Side-chain changes in a nanobody against a Lacal_2735 family protein

The target was a bacterial Lacal_2735 family protein: MFGWLRRNPKKKLELQYAQKLEAARDAQRNGDIQSFATLTSEAEEILKELDRLAEAAQDDCGQA

The starting nanobody, numbered sequentially along its chain, was: QVQLVETGGGLVQPGGSLRLSCTASGFAFKFHVMNWVRQAPGKGLEWLSGISNDGDETSYADSVKGRFTISRDNAKNTLYLQMNSLQPDDTAVYFCARAATLFPSPNPGSFDYWGQGTQVTVSS

Here is the predicted structure of the unmutated complex.
Amino acid sequence: MFGWLRRNPKKKLELQYAQKLEAARDAQRNGDIQSFATLTSEAEEILKELDRLAEAAQDDCGQA
Amino acid sequence: QVQLVETGGGLVQPGGSLRLSCTASGFAFKFHVMNWVRQAPGKGLEWLSGISNDGDETSYADSVKGRFTISRDNAKNTLYLQMNSLQPDDTAVYFCARAATLFPSPNPGSFDYWGQGTQVTVSS
């Protein structure tokens, strides 16, 4: 039976966030305004999800 | 619910030091840009310092550069401000604030969550 794999989906999102931020910094350095805006917006969406997960973990009284 | 709670304020003599702490909860602290801002009596908000999510990029207002040091401990969800060489003009309420943006900016109008502040008084 495949139950829920003991993954860390928060860790996956954290990696995606870091990659998106680095890409946004690269676009900014290159003067690529459209890519910078797009990548920043995508990073903001990932951050909203990371904030949701942090709030949910706090509500679980620290259950890991 | 996002909370920011400042501690460590108090009364100190000129030339003295204080370390302020800001404990964060209700959001993913380690991925947010954080700032310190102060408000002296009868004055507006003055941005003092900002720090990137990972701590690698810091910035300071000219008025505090060299005397104040911003740092963070992401494992403890805590932001710090080490204040040295304090002068009477540093008397103010000190706030920690979360930036709404992903990159440091010295504009308090771009900060979306604020603590209630801690009083620092520098007097003989």

Every structure and outcome here reflects a computational prediction of the interface, and none was measured in a laboratory.

The first variant, Phe103Tyr in the binder's CDR3 loop, was predicted to weaken binding relative to the starting design, which remained the reference. Phe103 had rested against the target's Leu21, Arg25 and Phe36, whereas the variant could not be placed reliably. The added hydroxyl may have been poorly suited to that largely nonpolar patch.

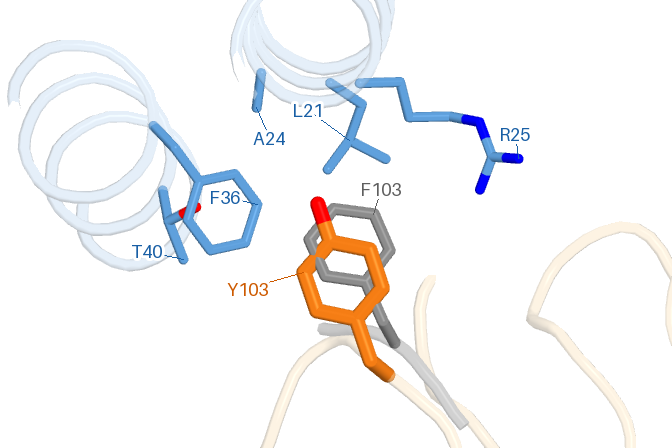
Phe103Tyr, with the old side chain gray, the new one orange, and target residues including Leu21, Arg25 and Phe36 blue. Dashes in these pictures mark polar contacts in a single prediction; the description keeps to bonds found in a majority of the models.

Combining Phe31Lys in CDR1, Asn53Gln in CDR2 and Phe103Trp was predicted to be very harmful. Phe31 had lain against the target's Glu14, Tyr17, Leu47 and Leu50, while Asn53 had only grazed the surface. A charge beside those leucines was plausibly costly, but the bound arrangement was uncertain and no single change could be blamed.

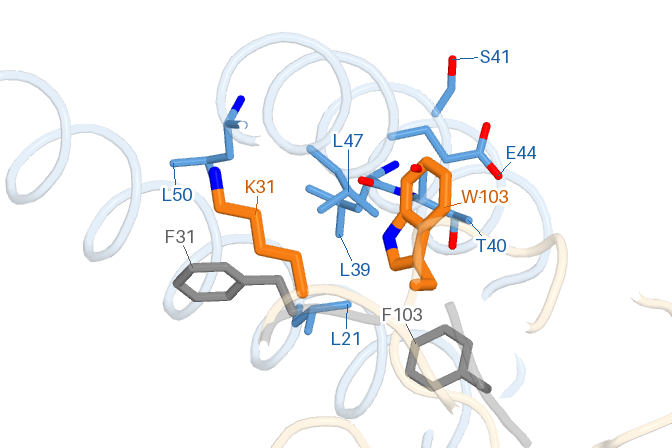
Phe103Trp and Phe31Lys laid onto the reference's pose, with target Leu21, Thr40, Leu47 and Leu50.

His32Tyr, in CDR1, was predicted to weaken binding greatly. His32 had touched the target's Leu47 and hydrogen-bonded to its Asp51. No dependable complex emerged with tyrosine, perhaps because the longer side chain could not offer a hydrogen bond from the same spot.

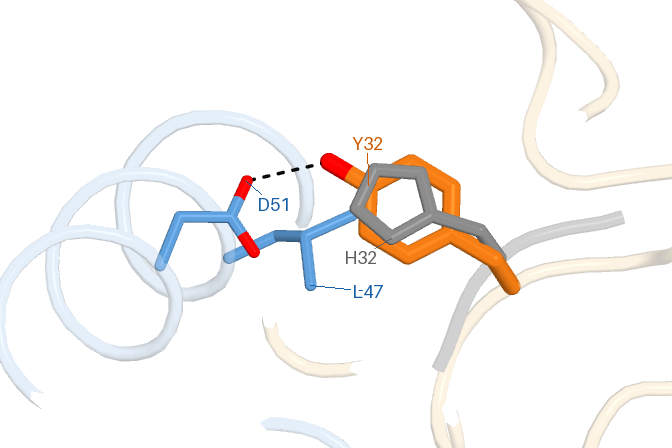
His32Tyr beside target Leu47 and Asp51.

Together, the CDR3 changes Leu102Phe, Phe103Trp and Ser110Ala were predicted to strengthen binding, and this variant became the reference. Phe102 kept leucine's contacts with target Leu21, Thr40, Ala43 and Glu44 and added Tyr17, while Trp103 extended its reach to target Thr40. Ala110, like the serine, made no lasting contact. Elsewhere, binder Glu57 gained a salt bridge to target Arg25, and binder Phe31 lost touch with target Leu47. The larger rings probably covered the helical surface better, though this variant alone could not apportion credit.

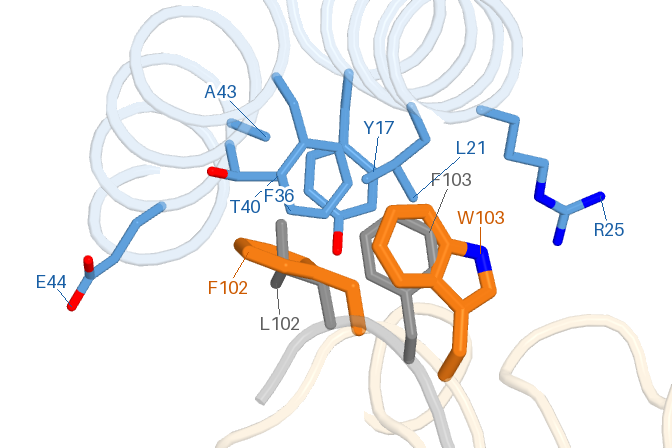
Leu102Phe and Phe103Trp with target Tyr17, Leu21, Arg25, Phe36 and Thr40.

Asn53His, Phe102Leu and Gly109Asp were jointly predicted to be harmless but no improvement, so none was kept. His53 settled against target Leu21, which residue 102 gave up, and Asp109 had no stable partner. Trp103 gained contact with target Ala24 and a hydrogen bond to target Thr40, while the binder's Glu57 salt bridge disappeared. Gains and losses may have cancelled.

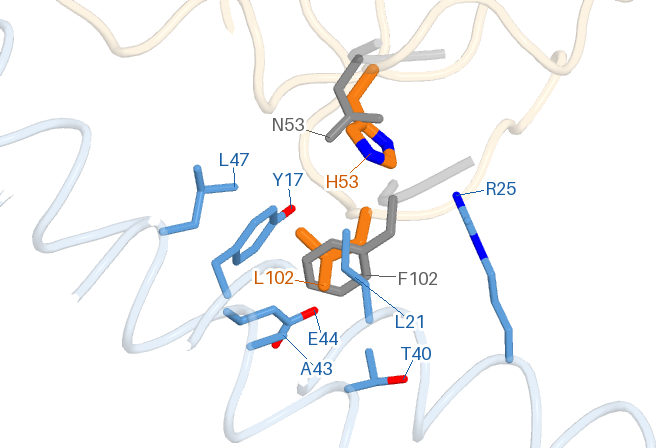
Phe102Leu and Asn53His with target Tyr17, Leu21, Arg25 and Thr40.

Predicted binding weakened sharply with Gly26Tyr, Phe27Arg and Ala28Arg in CDR1. Phe27 had leaned on target Asp51, and Ala28 had sat against target Leu50 with its backbone hydrogen-bonded to Asp51. The variant had no convincing placement. Arginines might seem suited to this acidic stretch, but the combined bulk may have prevented the backbone's close approach.

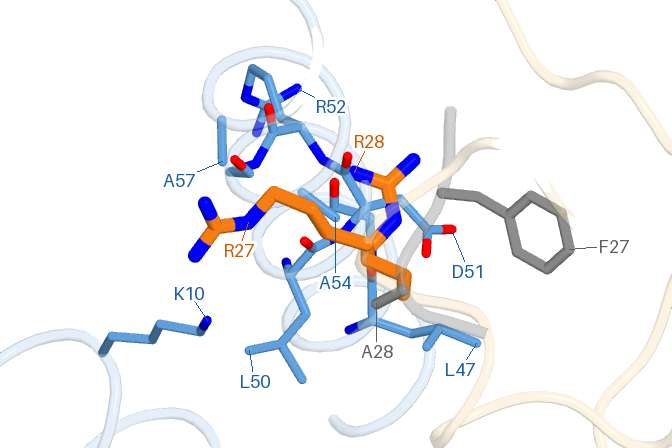
Ala28Arg and Phe27Arg laid onto the reference's pose, with target Leu50, Asp51 and Ala54.

On its own, Phe102Leu was predicted to be harmful. Leucine retained the target's Tyr17, Ala43 and Glu44 but lost Leu21 and Thr40. Binder Trp103 again picked up target Ala24 and the Thr40 hydrogen bond, apparently too little to make up for the missing ring.

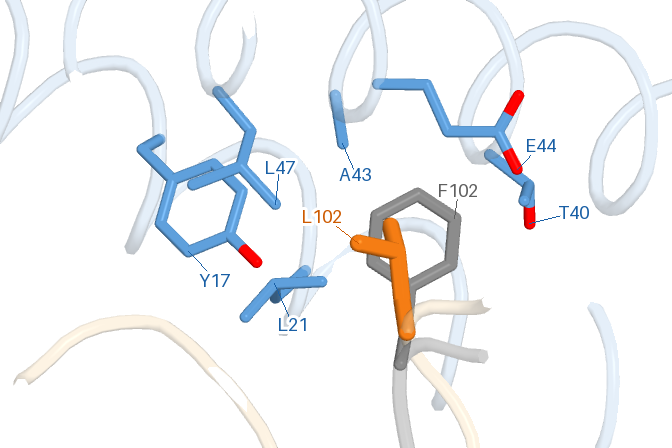
Phe102Leu among target Tyr17, Leu21, Thr40, Ala43 and Glu44.

The neighboring reversal, Trp103Phe, was also predicted to weaken binding. The smaller ring still met the target's Arg25 and Phe36 but no longer reached Leu21 or Thr40. This isolated a benefit of tryptophan, most likely its broader surface.

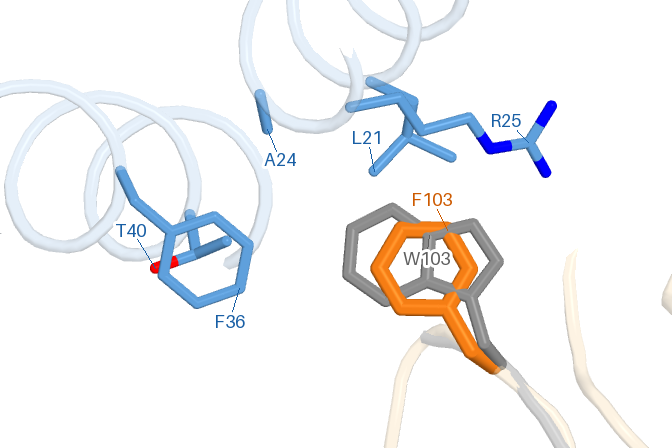
Trp103Phe with target Leu21, Arg25, Phe36 and Thr40.

For Phe31His, the prediction was a large weakening of binding. Phenylalanine had contacted the target's Glu14, Tyr17 and Leu50, and with histidine the binder's position became uncertain. A smaller, more polar ring was presumably a poor match for this mostly hydrophobic site.

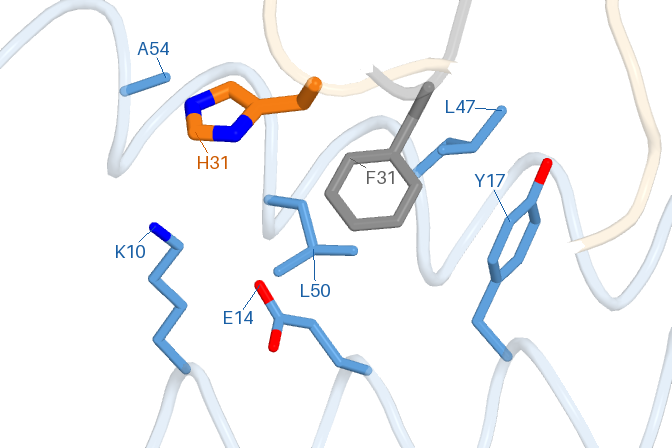
Phe31His near target Glu14, Tyr17, Leu47 and Leu50.

A variant carrying Lys30His, Phe31Tyr and His32Lys was predicted to be very harmful. It replaced the lysine that formed a salt bridge with target Glu14, the nonpolar ring beside target Tyr17 and the histidine bonded to target Asp51. Any of these could have mattered, and there was no trustworthy structure to separate them.

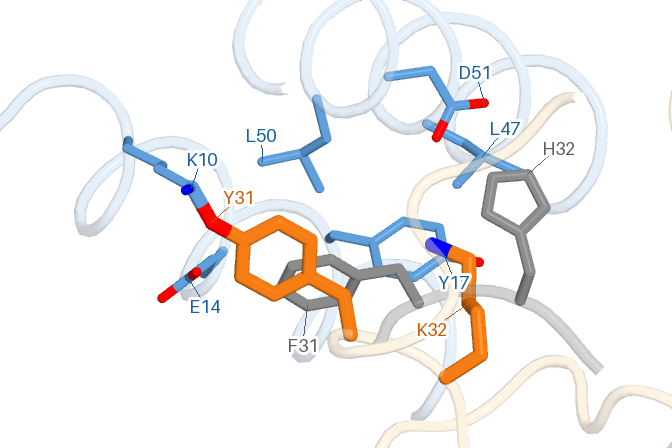
Phe31Tyr and His32Lys with target Glu14, Tyr17, Leu47 and Asp51.

Phe102Ile left predicted binding about the same, and the reference stood. Isoleucine held the target's Leu21, Thr40 and Glu44 but released Tyr17 and Ala43. In the binder, Trp103 gained the same contacts as with leucine, and Glu57 lost its salt bridge. Keeping both Leu21 and Thr40 may explain why isoleucine fared better than leucine alone.

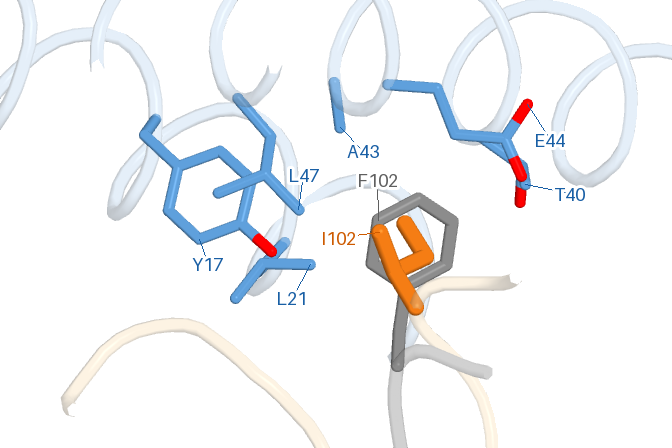
Phe102Ile among target Tyr17, Leu21, Thr40 and Glu44.

Phe102Tyr, Trp103Phe and Pro104Leu together were predicted to weaken binding severely, and no clear binding mode remained. Pro104 had made no consistent target contact, though it may have shaped the loop. Trp103Phe had already been unfavorable alone, and the new hydroxyl or the missing proline could have compounded that.

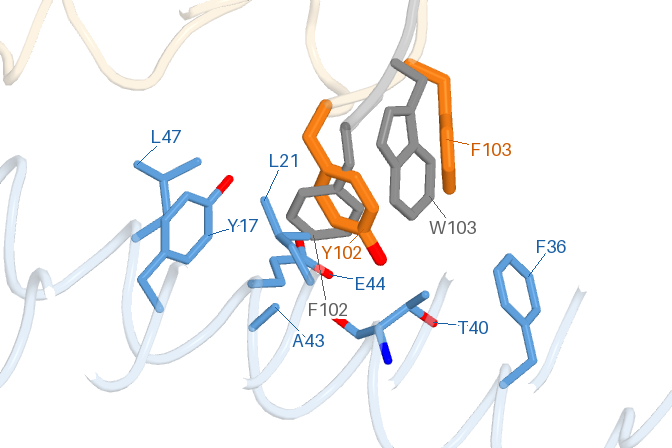
Phe102Tyr and Trp103Phe with target Tyr17, Leu21, Phe36 and Thr40.

Phe102Met was predicted to be harmful. Methionine touched the target's Leu21, Ala43 and Glu44 but not Tyr17 or Thr40. The binder's Glu57 salt bridge was lost, although Trp103 again gained target Ala24 and the Thr40 hydrogen bond. A slender, flexible chain seemed to fill this site less well than a ring.

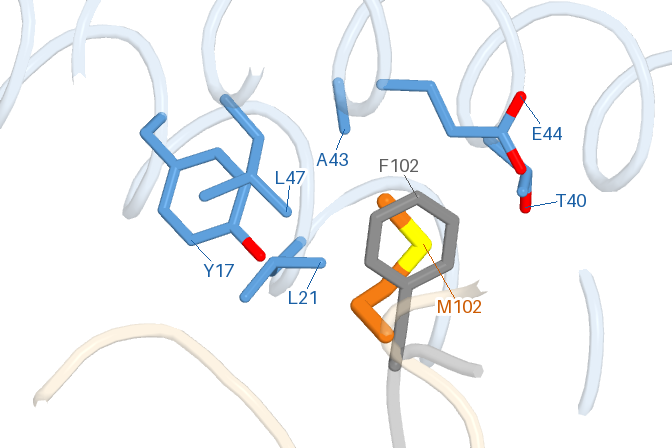
Phe102Met among target Tyr17, Leu21, Thr40, Ala43 and Glu44.

Back in CDR1, Phe27Ile was predicted to weaken binding greatly. The ring had rested on target Asp51, whereas isoleucine merely brushed Asp51 and Ala54. That modest difference did not explain so large an effect, and the ring may also have supported the loop's shape.

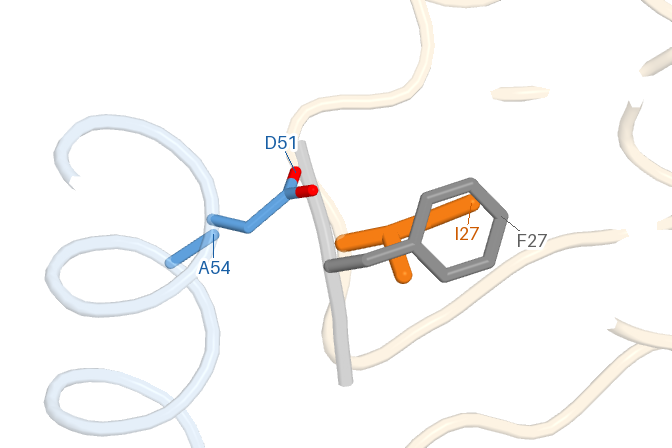
Phe27Ile beside target Asp51 and Ala54.

Phe31Met was predicted to be helpful and was carried into the reference. Methionine kept the target's Glu14, Tyr17 and Leu50 and recovered Leu47, although the backbone hydrogen bond to Tyr17 was lost, as was binder Trp103's contact with target Thr40. Unlike histidine, it offered a flexible nonpolar chain, which probably adapted well to the space beside the leucines.

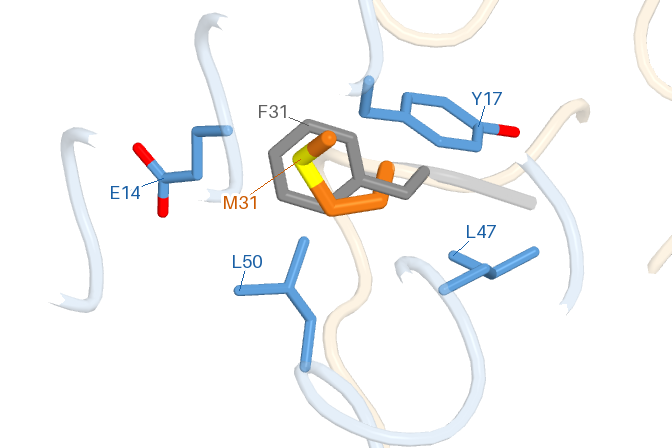
Phe31Met with target Glu14, Tyr17, Leu47 and Leu50.

With Gly26Trp, binding was predicted to strengthen, and the reference was updated again. Glycine had offered only a backbone hydrogen bond to target Gln58. Tryptophan preserved it and spread across the target's Glu55, Gln58 and Asp59, which apparently outweighed the loss of binder Gln1's backbone hydrogen bond to Glu55. Even polar residues have carbon atoms on which a ring can rest.

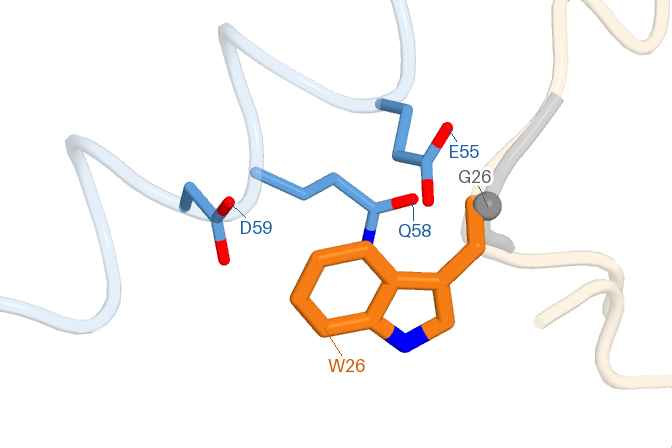
Gly26Trp with target Glu55, Gln58 and Asp59.

The combination of Phe27Asn, Asn53Trp and Phe102His was predicted to be very harmful. Phe27 and Asn53 had only skimmed the target in this reference, while Phe102 had spanned the patch around target Leu21 and Thr40. The variant's position was unresolved, but swapping phenylalanines for polar residues, or crowding at 53, could have been responsible.

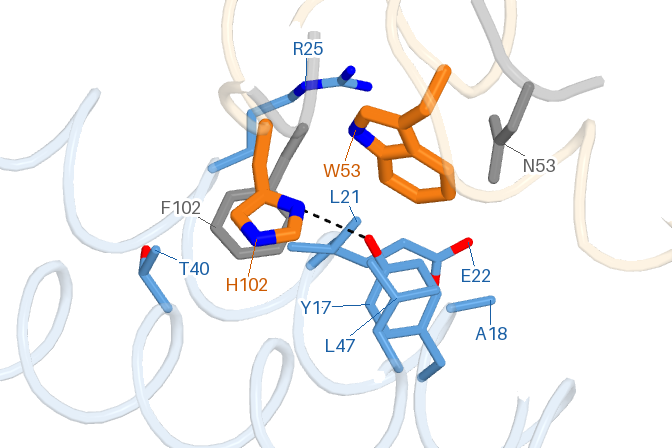
Phe102His and Asn53Trp with target Tyr17, Leu21, Arg25 and Thr40.

Arg98Lys, in CDR3, was predicted to weaken binding drastically. Arginine had formed a salt bridge with target Asp51, and lysine yielded no reliable complex despite having the same charge. Arginine's reach and forked hydrogen-bonding group were probably what mattered.

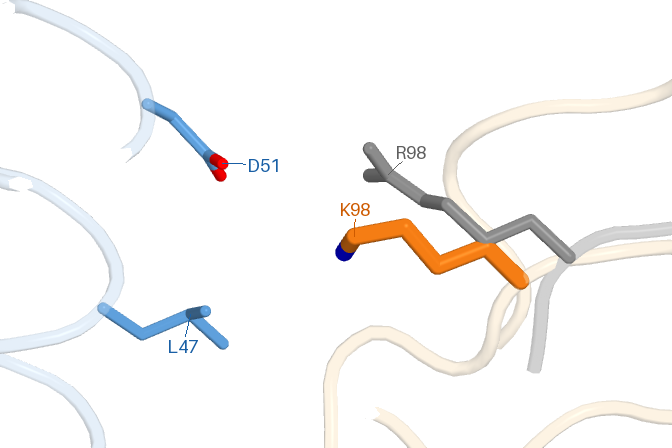
Arg98Lys near target Leu47 and Asp51.

The best design, predicted to bind far more strongly than the start, carried Gly26Trp, Phe31Met, Leu102Phe, Phe103Trp and Ser110Ala: QVQLVETGGGLVQPGGSLRLSCTASWFAFKMHVMNWVRQAPGKGLEWLSGISNDGDETSYADSVKGRFTISRDNAKNTLYLQMNSLQPDDTAVYFCARAATFWPSPNPGAFDYWGQGTQVTVSS

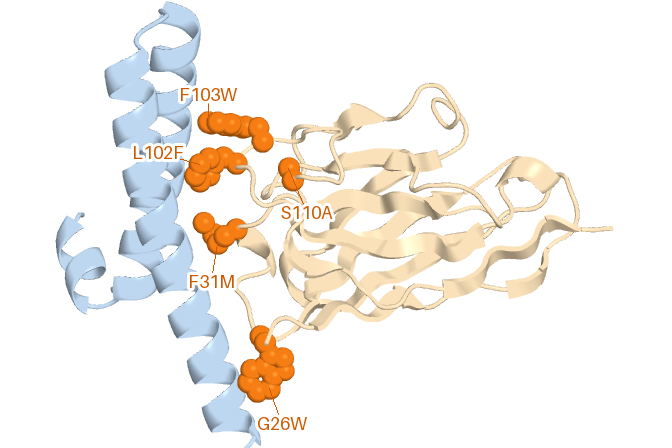
The final complex, with the target pale blue, the binder pale orange and the side chains that differ from the start as orange spheres.

Overall, the predictions favored hydrophobic side chains fitted to each patch of the target's helices. In CDR3, that meant tryptophan at 103 against target Leu21, Ala24, Arg25 and Phe36, and phenylalanine at 102 across target Tyr17, Leu21 and Thr40, with isoleucine a comparable alternative. In CDR1, it meant methionine at 31 beside target Leu47 and Leu50, and tryptophan at 26 over target Glu55, Gln58 and Asp59. Ala110 was never tested alone and had no evident role.

The predictions also favored preserving the polar network around target Asp51, supplied by the binder's Arg98, His32 and Ala28 backbone, and keeping Phe27 nearby. Salt bridges from binder Lys30 to target Glu14 and from binder Glu57 to target Arg25 completed the interface, though Lys30 sat near the like charge of target Lys11. They argued against more polar replacements at 31 and 103, leucine or methionine alone at 102, and even a conservative lysine at 98. Polar rings at 102 and arginines at 27 and 28 also looked unfavorable, but were seen only alongside other changes.